Nanobody mutations against an Acinetobacter DUF4178 protein

The target is a DUF4178 domain-containing protein from Acinetobacter, or possibly one domain of it. Its binding site combines a helical face with nearby strands and loops, offering both hydrophobic and acidic side chains.

Target sequence: MQEELLLLEQGYKLVYDLKDWLINKHYDIELTHKITLDTNSIGGLKGNYGLYATDEWWRNIDNGNIETYVTSGTIIGLNEENTFMETNKVTTIKLDNEEREIYGGVDFTNEEIEIRYRNLFKIGNKIVTFYVLDKLKEDDTWNDIIEGRLGILPLVNKIYIKDY

Starting nanobody: QVQLVESGGGLVRPGGSLRLSCAASGSTIDAYIMGWYRQAPGKQRELVARISFLRFFKYADSVKGRFTISRDNAKNAVYLQMNSLKPEDTAVYYCNAVDMTKDPEEYWGQGTQVTVSS

Computed backbone of the complex, before any changes:
């Protein structure tokens, strides 16, 4: 909250908010719950902090019971696919104060955010990403964000971009 | 039982682009982990990209920034957009689906050839 207010004062714009993105995703959320609760499944979220996107889950984020992670850096690469059937945007980010790069994607299924802010996803713009680190049932890795961490899923919670 | 059919392979010059498609039938892919693998002659099959039912991604280091995996559950399909192709990308590309249960089942397509050559 306080960190996000400072970003807004610095001219960053909120271009992705997971809570807003999930408003019309009832089927996807229910599928996640089904897989978490299925004792026959070895994939999916473990449920340590409540079922994904429930009020309990959000409260655990707000109370600091779920680990969070923040990256800041500069967009140095874009794959933008305006194909016949779909559009995807995947960014390569040079992290501030580190020598490494990370490769992340943004799912633009929230049409309002995609239309309003697509021009901010440019090489050279500053980007700050807020992650929530949930737990997976198995020690698989979907994680290119935090090296050496097995069994976590870094969920993009919010993305801020500053036009240079 | 899911059947997977790849398409979109072909011959392309270095620096070019191809888009691979994987059409699934027999079952919906909603709860499957979907992936693209490739195998060059004389080499082991390797992961190129995979995408979860919540659209989380994983890419091989060799293709990051050049390839993009996507899924369209309404069309029961998975795609691989390949940009900035290099001769080293020459391989047969296979679509893969994994049912994540205690006794997981894995399904493979027949493959589509991608050749990157001048």

Every structure and binding outcome here is computed, not measured. Numbering is sequential along each chain rather than by an antibody scheme. Mutations are always in the nanobody, and each variant is built on the working design, the best so far, replacing it only if predicted to be better.

1. Is the variant with F56->P and M100->A predicted to bind less or more avidly than the working design? Result: Far less avidly, with no reliable pose. In CDR2, F56 rests against target W142, L153 and L155. In CDR3, M100 lies on target I42 and G43 and makes backbone hydrogen bonds with S41 and I42. Both replacements remove hydrophobic bulk, so either could be responsible.

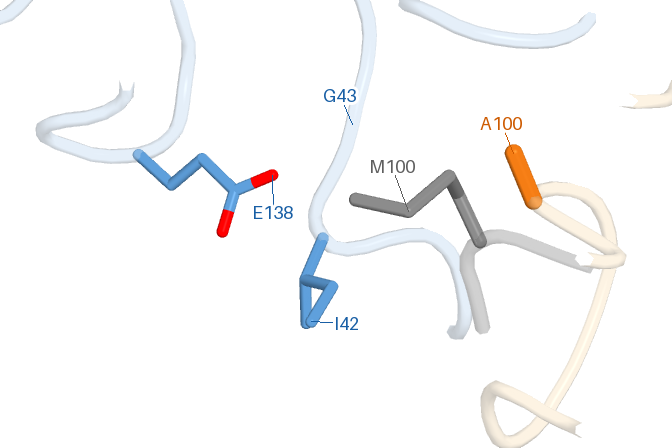
M100->A overlaid on the earlier pose near target I42, G43 and E138, with the old side chain gray, the new one orange and target residues blue. These views use one predicted model apiece and draw its polar contacts as dashes; only those that persist from model to model count as bonds in the text.

2. If we introduce P104->E in CDR3, should we expect the binder to improve? Result: No, expect no meaningful change. The proline has no consistent target contact, while the glutamate touches target I42 without hydrogen bonding. Nanobody A31 and M100 also reach target L31 and I35, respectively, but these additions bring no clear benefit.

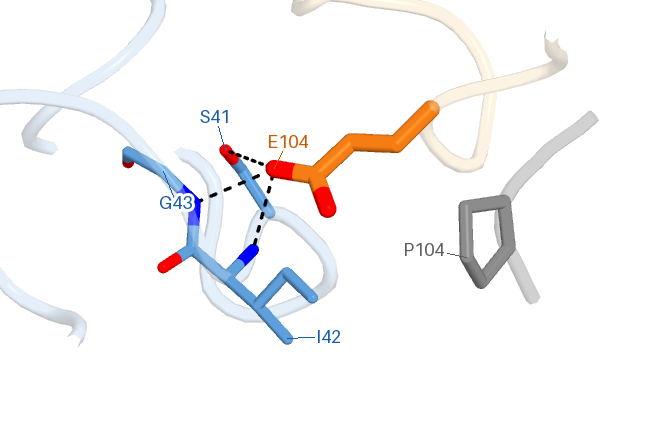
P104->E beside target S41, I42 and G43.

3. True or false: the variant with R55->G and K102->P is predicted to outperform the working design. Result: False, it falls far behind and cannot be placed with confidence. Glycine removes the salt bridge from CDR2's R55 to target D107. In CDR3, K102 hydrogen bonds to the backbone of target T39 and N40, and proline, lacking an amide hydrogen, may disrupt that pairing.

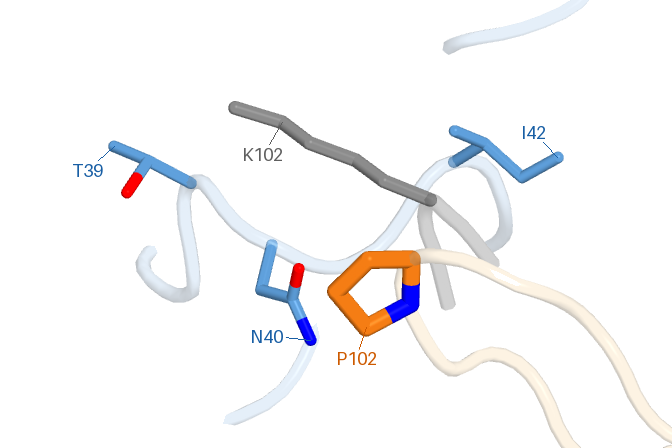
K102->P overlaid on the earlier pose near target T39, N40 and I42.

4. Is predicted binding gained or reduced with S52->T? Result: Greatly reduced, and the pose becomes uncertain. This CDR2 serine sits against target W142. Threonine keeps the hydroxyl and adds only a branching methyl group, which suggests very little spare room here.

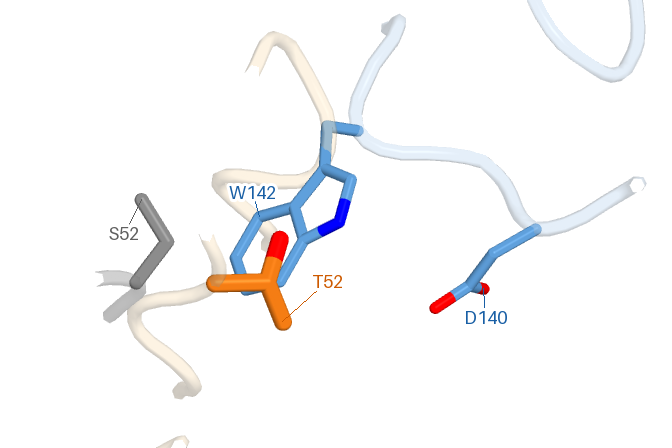
S52->T overlaid on the earlier pose near target D140 and W142.

5. Does the variant with I33->L and F57->L bind less or more avidly in the prediction? Result: Much less avidly, with no dependable pose. I33 in CDR1 leans on target W142, while F57 in CDR2 only grazes target G105 and W142. Both positions stay hydrophobic, so shape may matter, but the two effects cannot be separated.

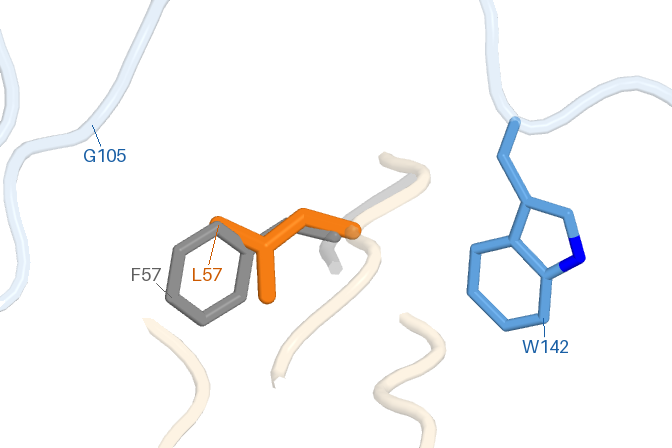
F57->L overlaid on the earlier pose near target G105 and W142.

6. If we introduce F53->Y and T101->L, should we expect an improvement? Result: Yes, improvement is expected, and this becomes the working design. The CDR2 ring at 53 shifts from target L31 and I35 to T32 and I35. In CDR3, T101 merely brushes the target's N40–I42 loop, whereas leucine settles against K34 and I35, and nanobody M100 also reaches I35. Fuller hydrophobic coverage of the helix plausibly explains the pair's gain.

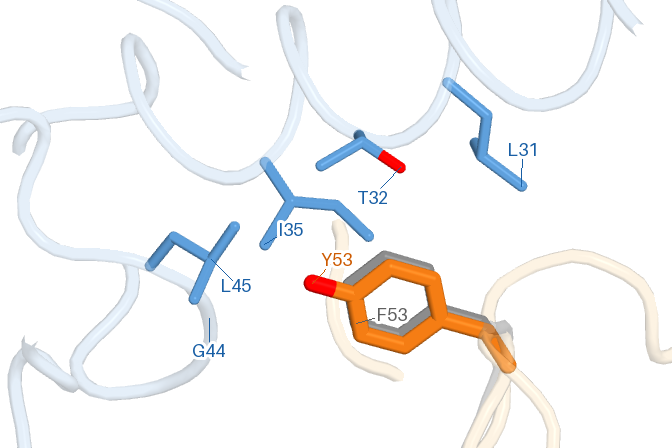
F53->Y among target L31, T32, I35, G44 and L45.

7. True or false: I51->P with Y53->G is expected to beat the working design. Result: False, it does far worse and yields no trustworthy pose. Glycine strips away the ring lying on target T32 and I35. I51 hardly touches target W142, but proline there could distort the base of CDR2.

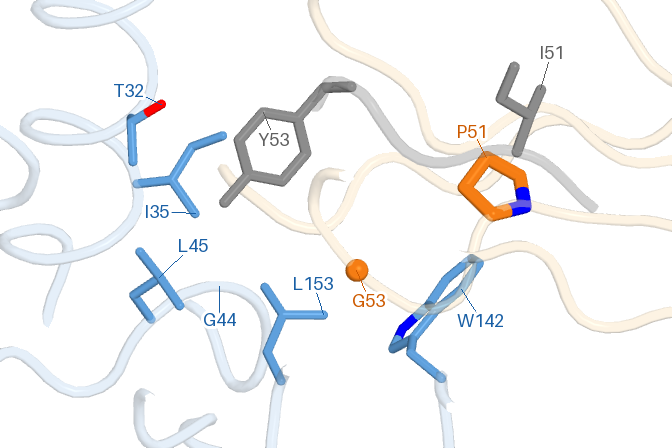
Y53->G and I51->P overlaid on the earlier pose near target T32, I35, L45 and W142.

8. Is modelled binding gained or reduced with Y53->V? Result: Sharply reduced. Valine still reaches the target helix, at L31 and I35 instead of T32 and I35. Hydrophobicity alone thus seems insufficient, and the short, branched side chain probably fills this space less well than a ring.

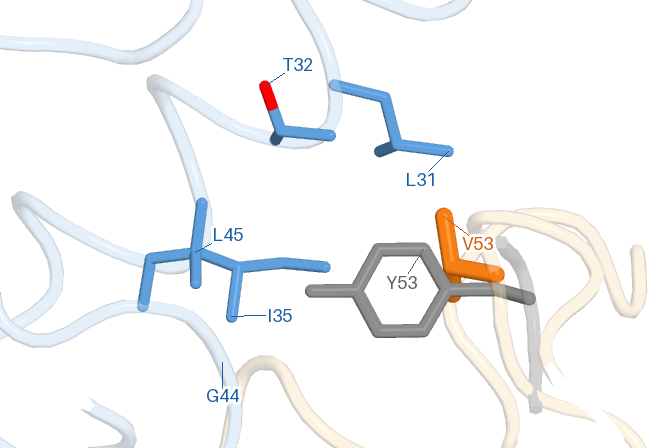
Y53->V among target L31, T32, I35, G44 and L45.

9. Should the variant with D30->S and I51->T bind less or more avidly, as computed? Result: Far less avidly. D30 in CDR1 hydrogen bonds to target Y27, whereas serine only skims target L31. Threonine at 51 loses a faint touch on target W142. Nanobody R50, S52 and F56 also lose contacts, with target T141, W142 and L155 respectively, suggesting that CDR2 has shifted.

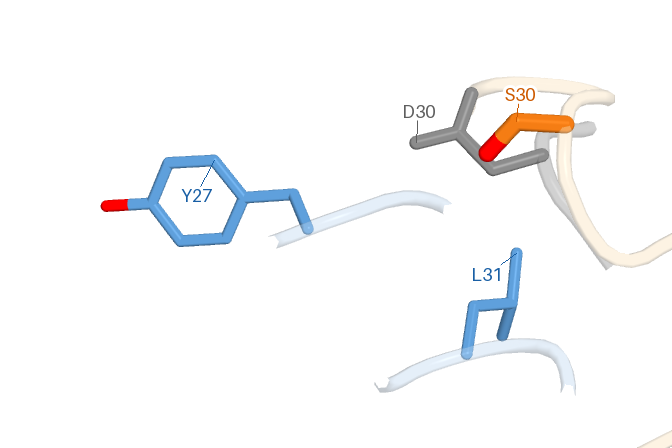
D30->S near target Y27 and L31.

10. If we introduce R50->M and S52->Y in CDR2, should we expect tighter binding? Result: No, expect a steep decline. R50 forms a salt bridge with target D140 and lies against W142, and uncharged methionine keeps neither contact. Tyrosine at 52 leaves target W142 and barely reaches E138 and T141. Nanobody I33 loses that tryptophan too, so the cluster around it appears to come apart.

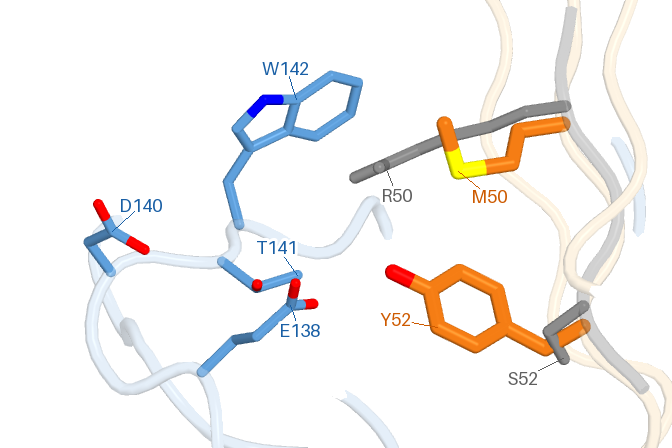
S52->Y and R50->M near target E138, D140, T141 and W142.

11. True or false: D103->E is predicted to outperform the working design. Result: False, the two roughly tie, so it is not kept. This CDR3 aspartate only grazes target N40, and glutamate makes no lasting contact. Keeping the charge at such a peripheral position seems to change little.

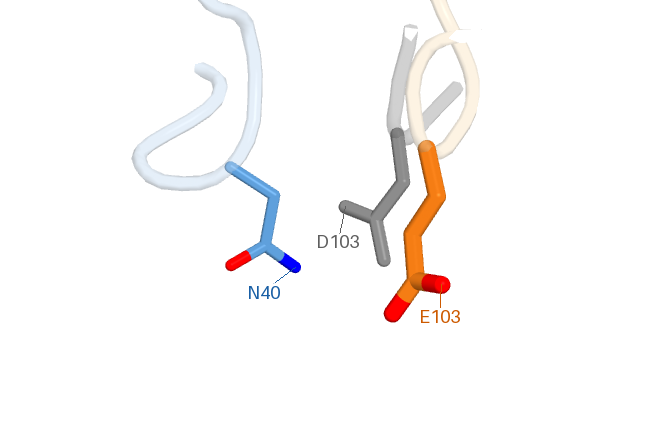
D103->E near target N40.

12. Is predicted binding gained or reduced with P104->E on the current working design? Result: Gained, and the mutation is kept. Proline now touches target I42, but glutamate also hydrogen bonds to target S41 and the backbone of I42 and G43. A carboxylate suits a loop offering hydroxyl and amide donors. These bonds are absent in variant 2, so the mutations adopted since may help position CDR3.

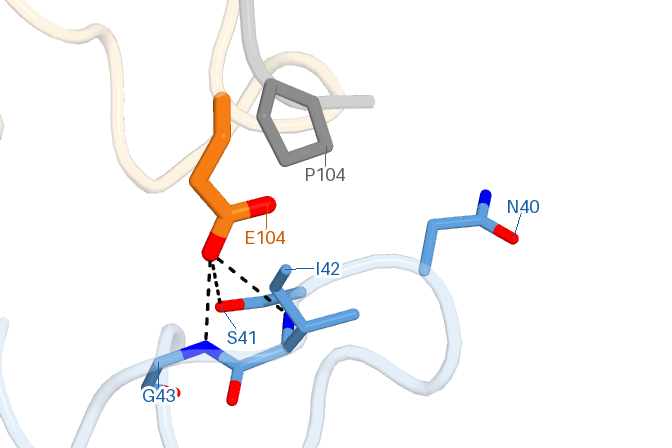
P104->E beside target N40, S41, I42 and G43.

13. Is the variant with R50->L and Y53->V expected to bind less or more avidly? Result: Much less avidly, with no credible pose. Leucine cannot replace the arginine's salt bridge to target D140, and valine removes the ring from target T32 and I35. Since Y53->V is already damaging alone, the cost of R50->L remains unclear.

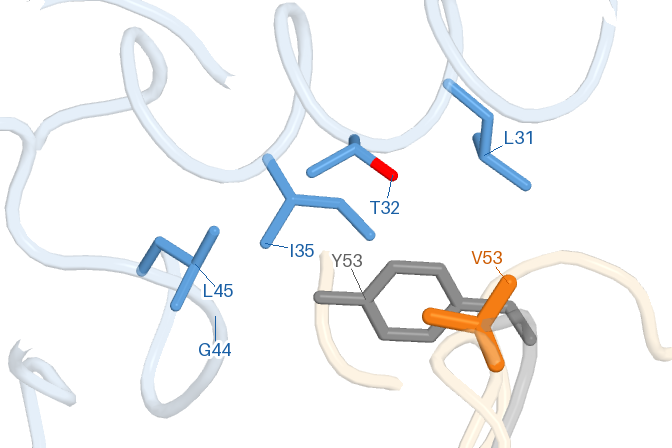
Y53->V among target L31, T32, I35, G44 and L45.

14. If we introduce S52->F and E104->Q, should we expect the binder to improve? Result: No, expect a large decline. Phenylalanine touches target I35 as well as W142, but nanobody L54 and F57 lose contacts, hinting at crowding in CDR2. Neutral glutamine still touches target I42 but makes none of the glutamate's hydrogen bonds. Either mutation could account for the drop.

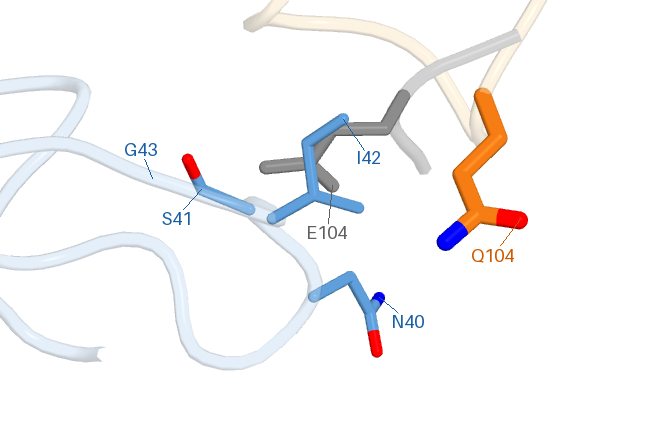
E104->Q beside target N40, S41, I42 and G43.

15. True or false: F57->I with L101->F is predicted to surpass the working design. Result: False, it underperforms. F57 by now rests on target V90, G104 and G105, while isoleucine only brushes W142. Phenylalanine at 101 adds target L31 and D38 to the leucine's contacts, but this broader reach does not yield a net gain. Framework D72 also approaches target E86, a potentially repulsive pairing.

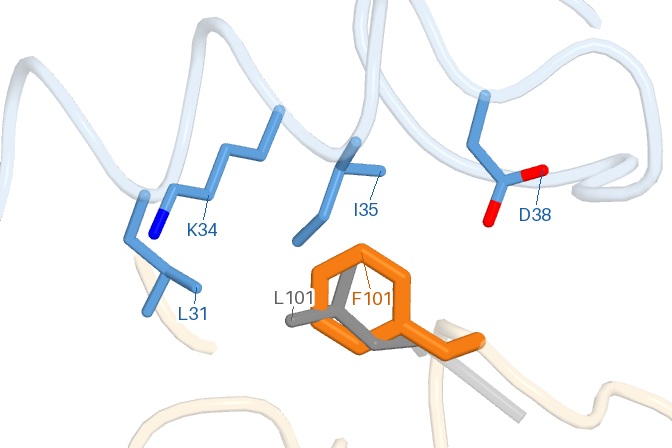
L101->F against target L31, K34, I35 and D38.

16. Is computed binding gained or reduced with F56->N and F57->Q? Result: Gained, and both are kept. Asparagine gives up target L155 but retains W142 and L153 and hydrogen bonds to the backbone of P154. Glutamine keeps only target G104 of the ring's contacts. Nanobody K58 trades its salt bridge with target D144 for a hydrogen bond to T141. The new hydrogen bonds may outweigh the lost contacts, though neither mutation is tested alone.

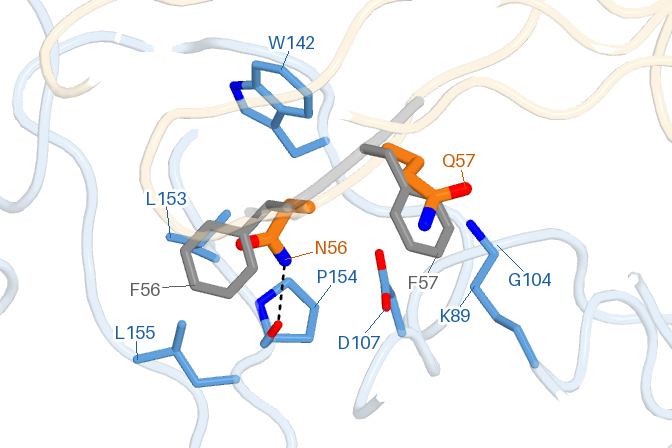
F57->Q and F56->N near target G104, W142, L153, P154 and L155.

The best design carries F53->Y, F56->N, F57->Q, T101->L and P104->E. It is predicted to bind far better than the starting nanobody, with a confidently modelled interface.

Final nanobody: QVQLVESGGGLVRPGGSLRLSCAASGSTIDAYIMGWYRQAPGKQRELVARISYLRNQKYADSVKGRFTISRDNAKNAVYLQMNSLKPEDTAVYYCNAVDMLKDEEEYWGQGTQVTVSS

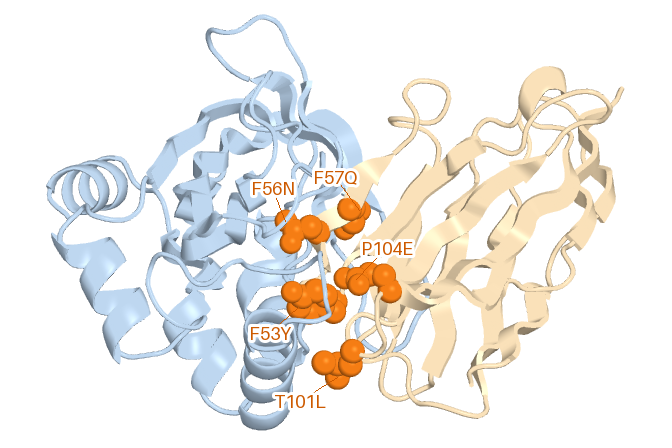
The final complex, with the target pale blue, the nanobody pale orange and side chains that differ from the start as orange spheres.

What does this target want from a binder? The predictions favor surrounding target W142 with nanobody I33, R50 and a small S52, with R50 and R55 pairing with target D140 and D107. On the target helix they favor an aromatic ring at nanobody 53 and hydrophobic side chains at 100 and 101, with D30 beside target Y27. Glutamate at 104 suits the target's S41–G43 loop once the helix contacts are in place, and polar amides at 56 and 57 are favored as a pair.

The clearest things to avoid are threonine at 52 and valine at 53, each strongly disfavored alone. Larger residues at 52, loss of the charges at 50, 55 or 104, and new prolines in the binding loops also look unfavorable, although that evidence comes only from paired mutations.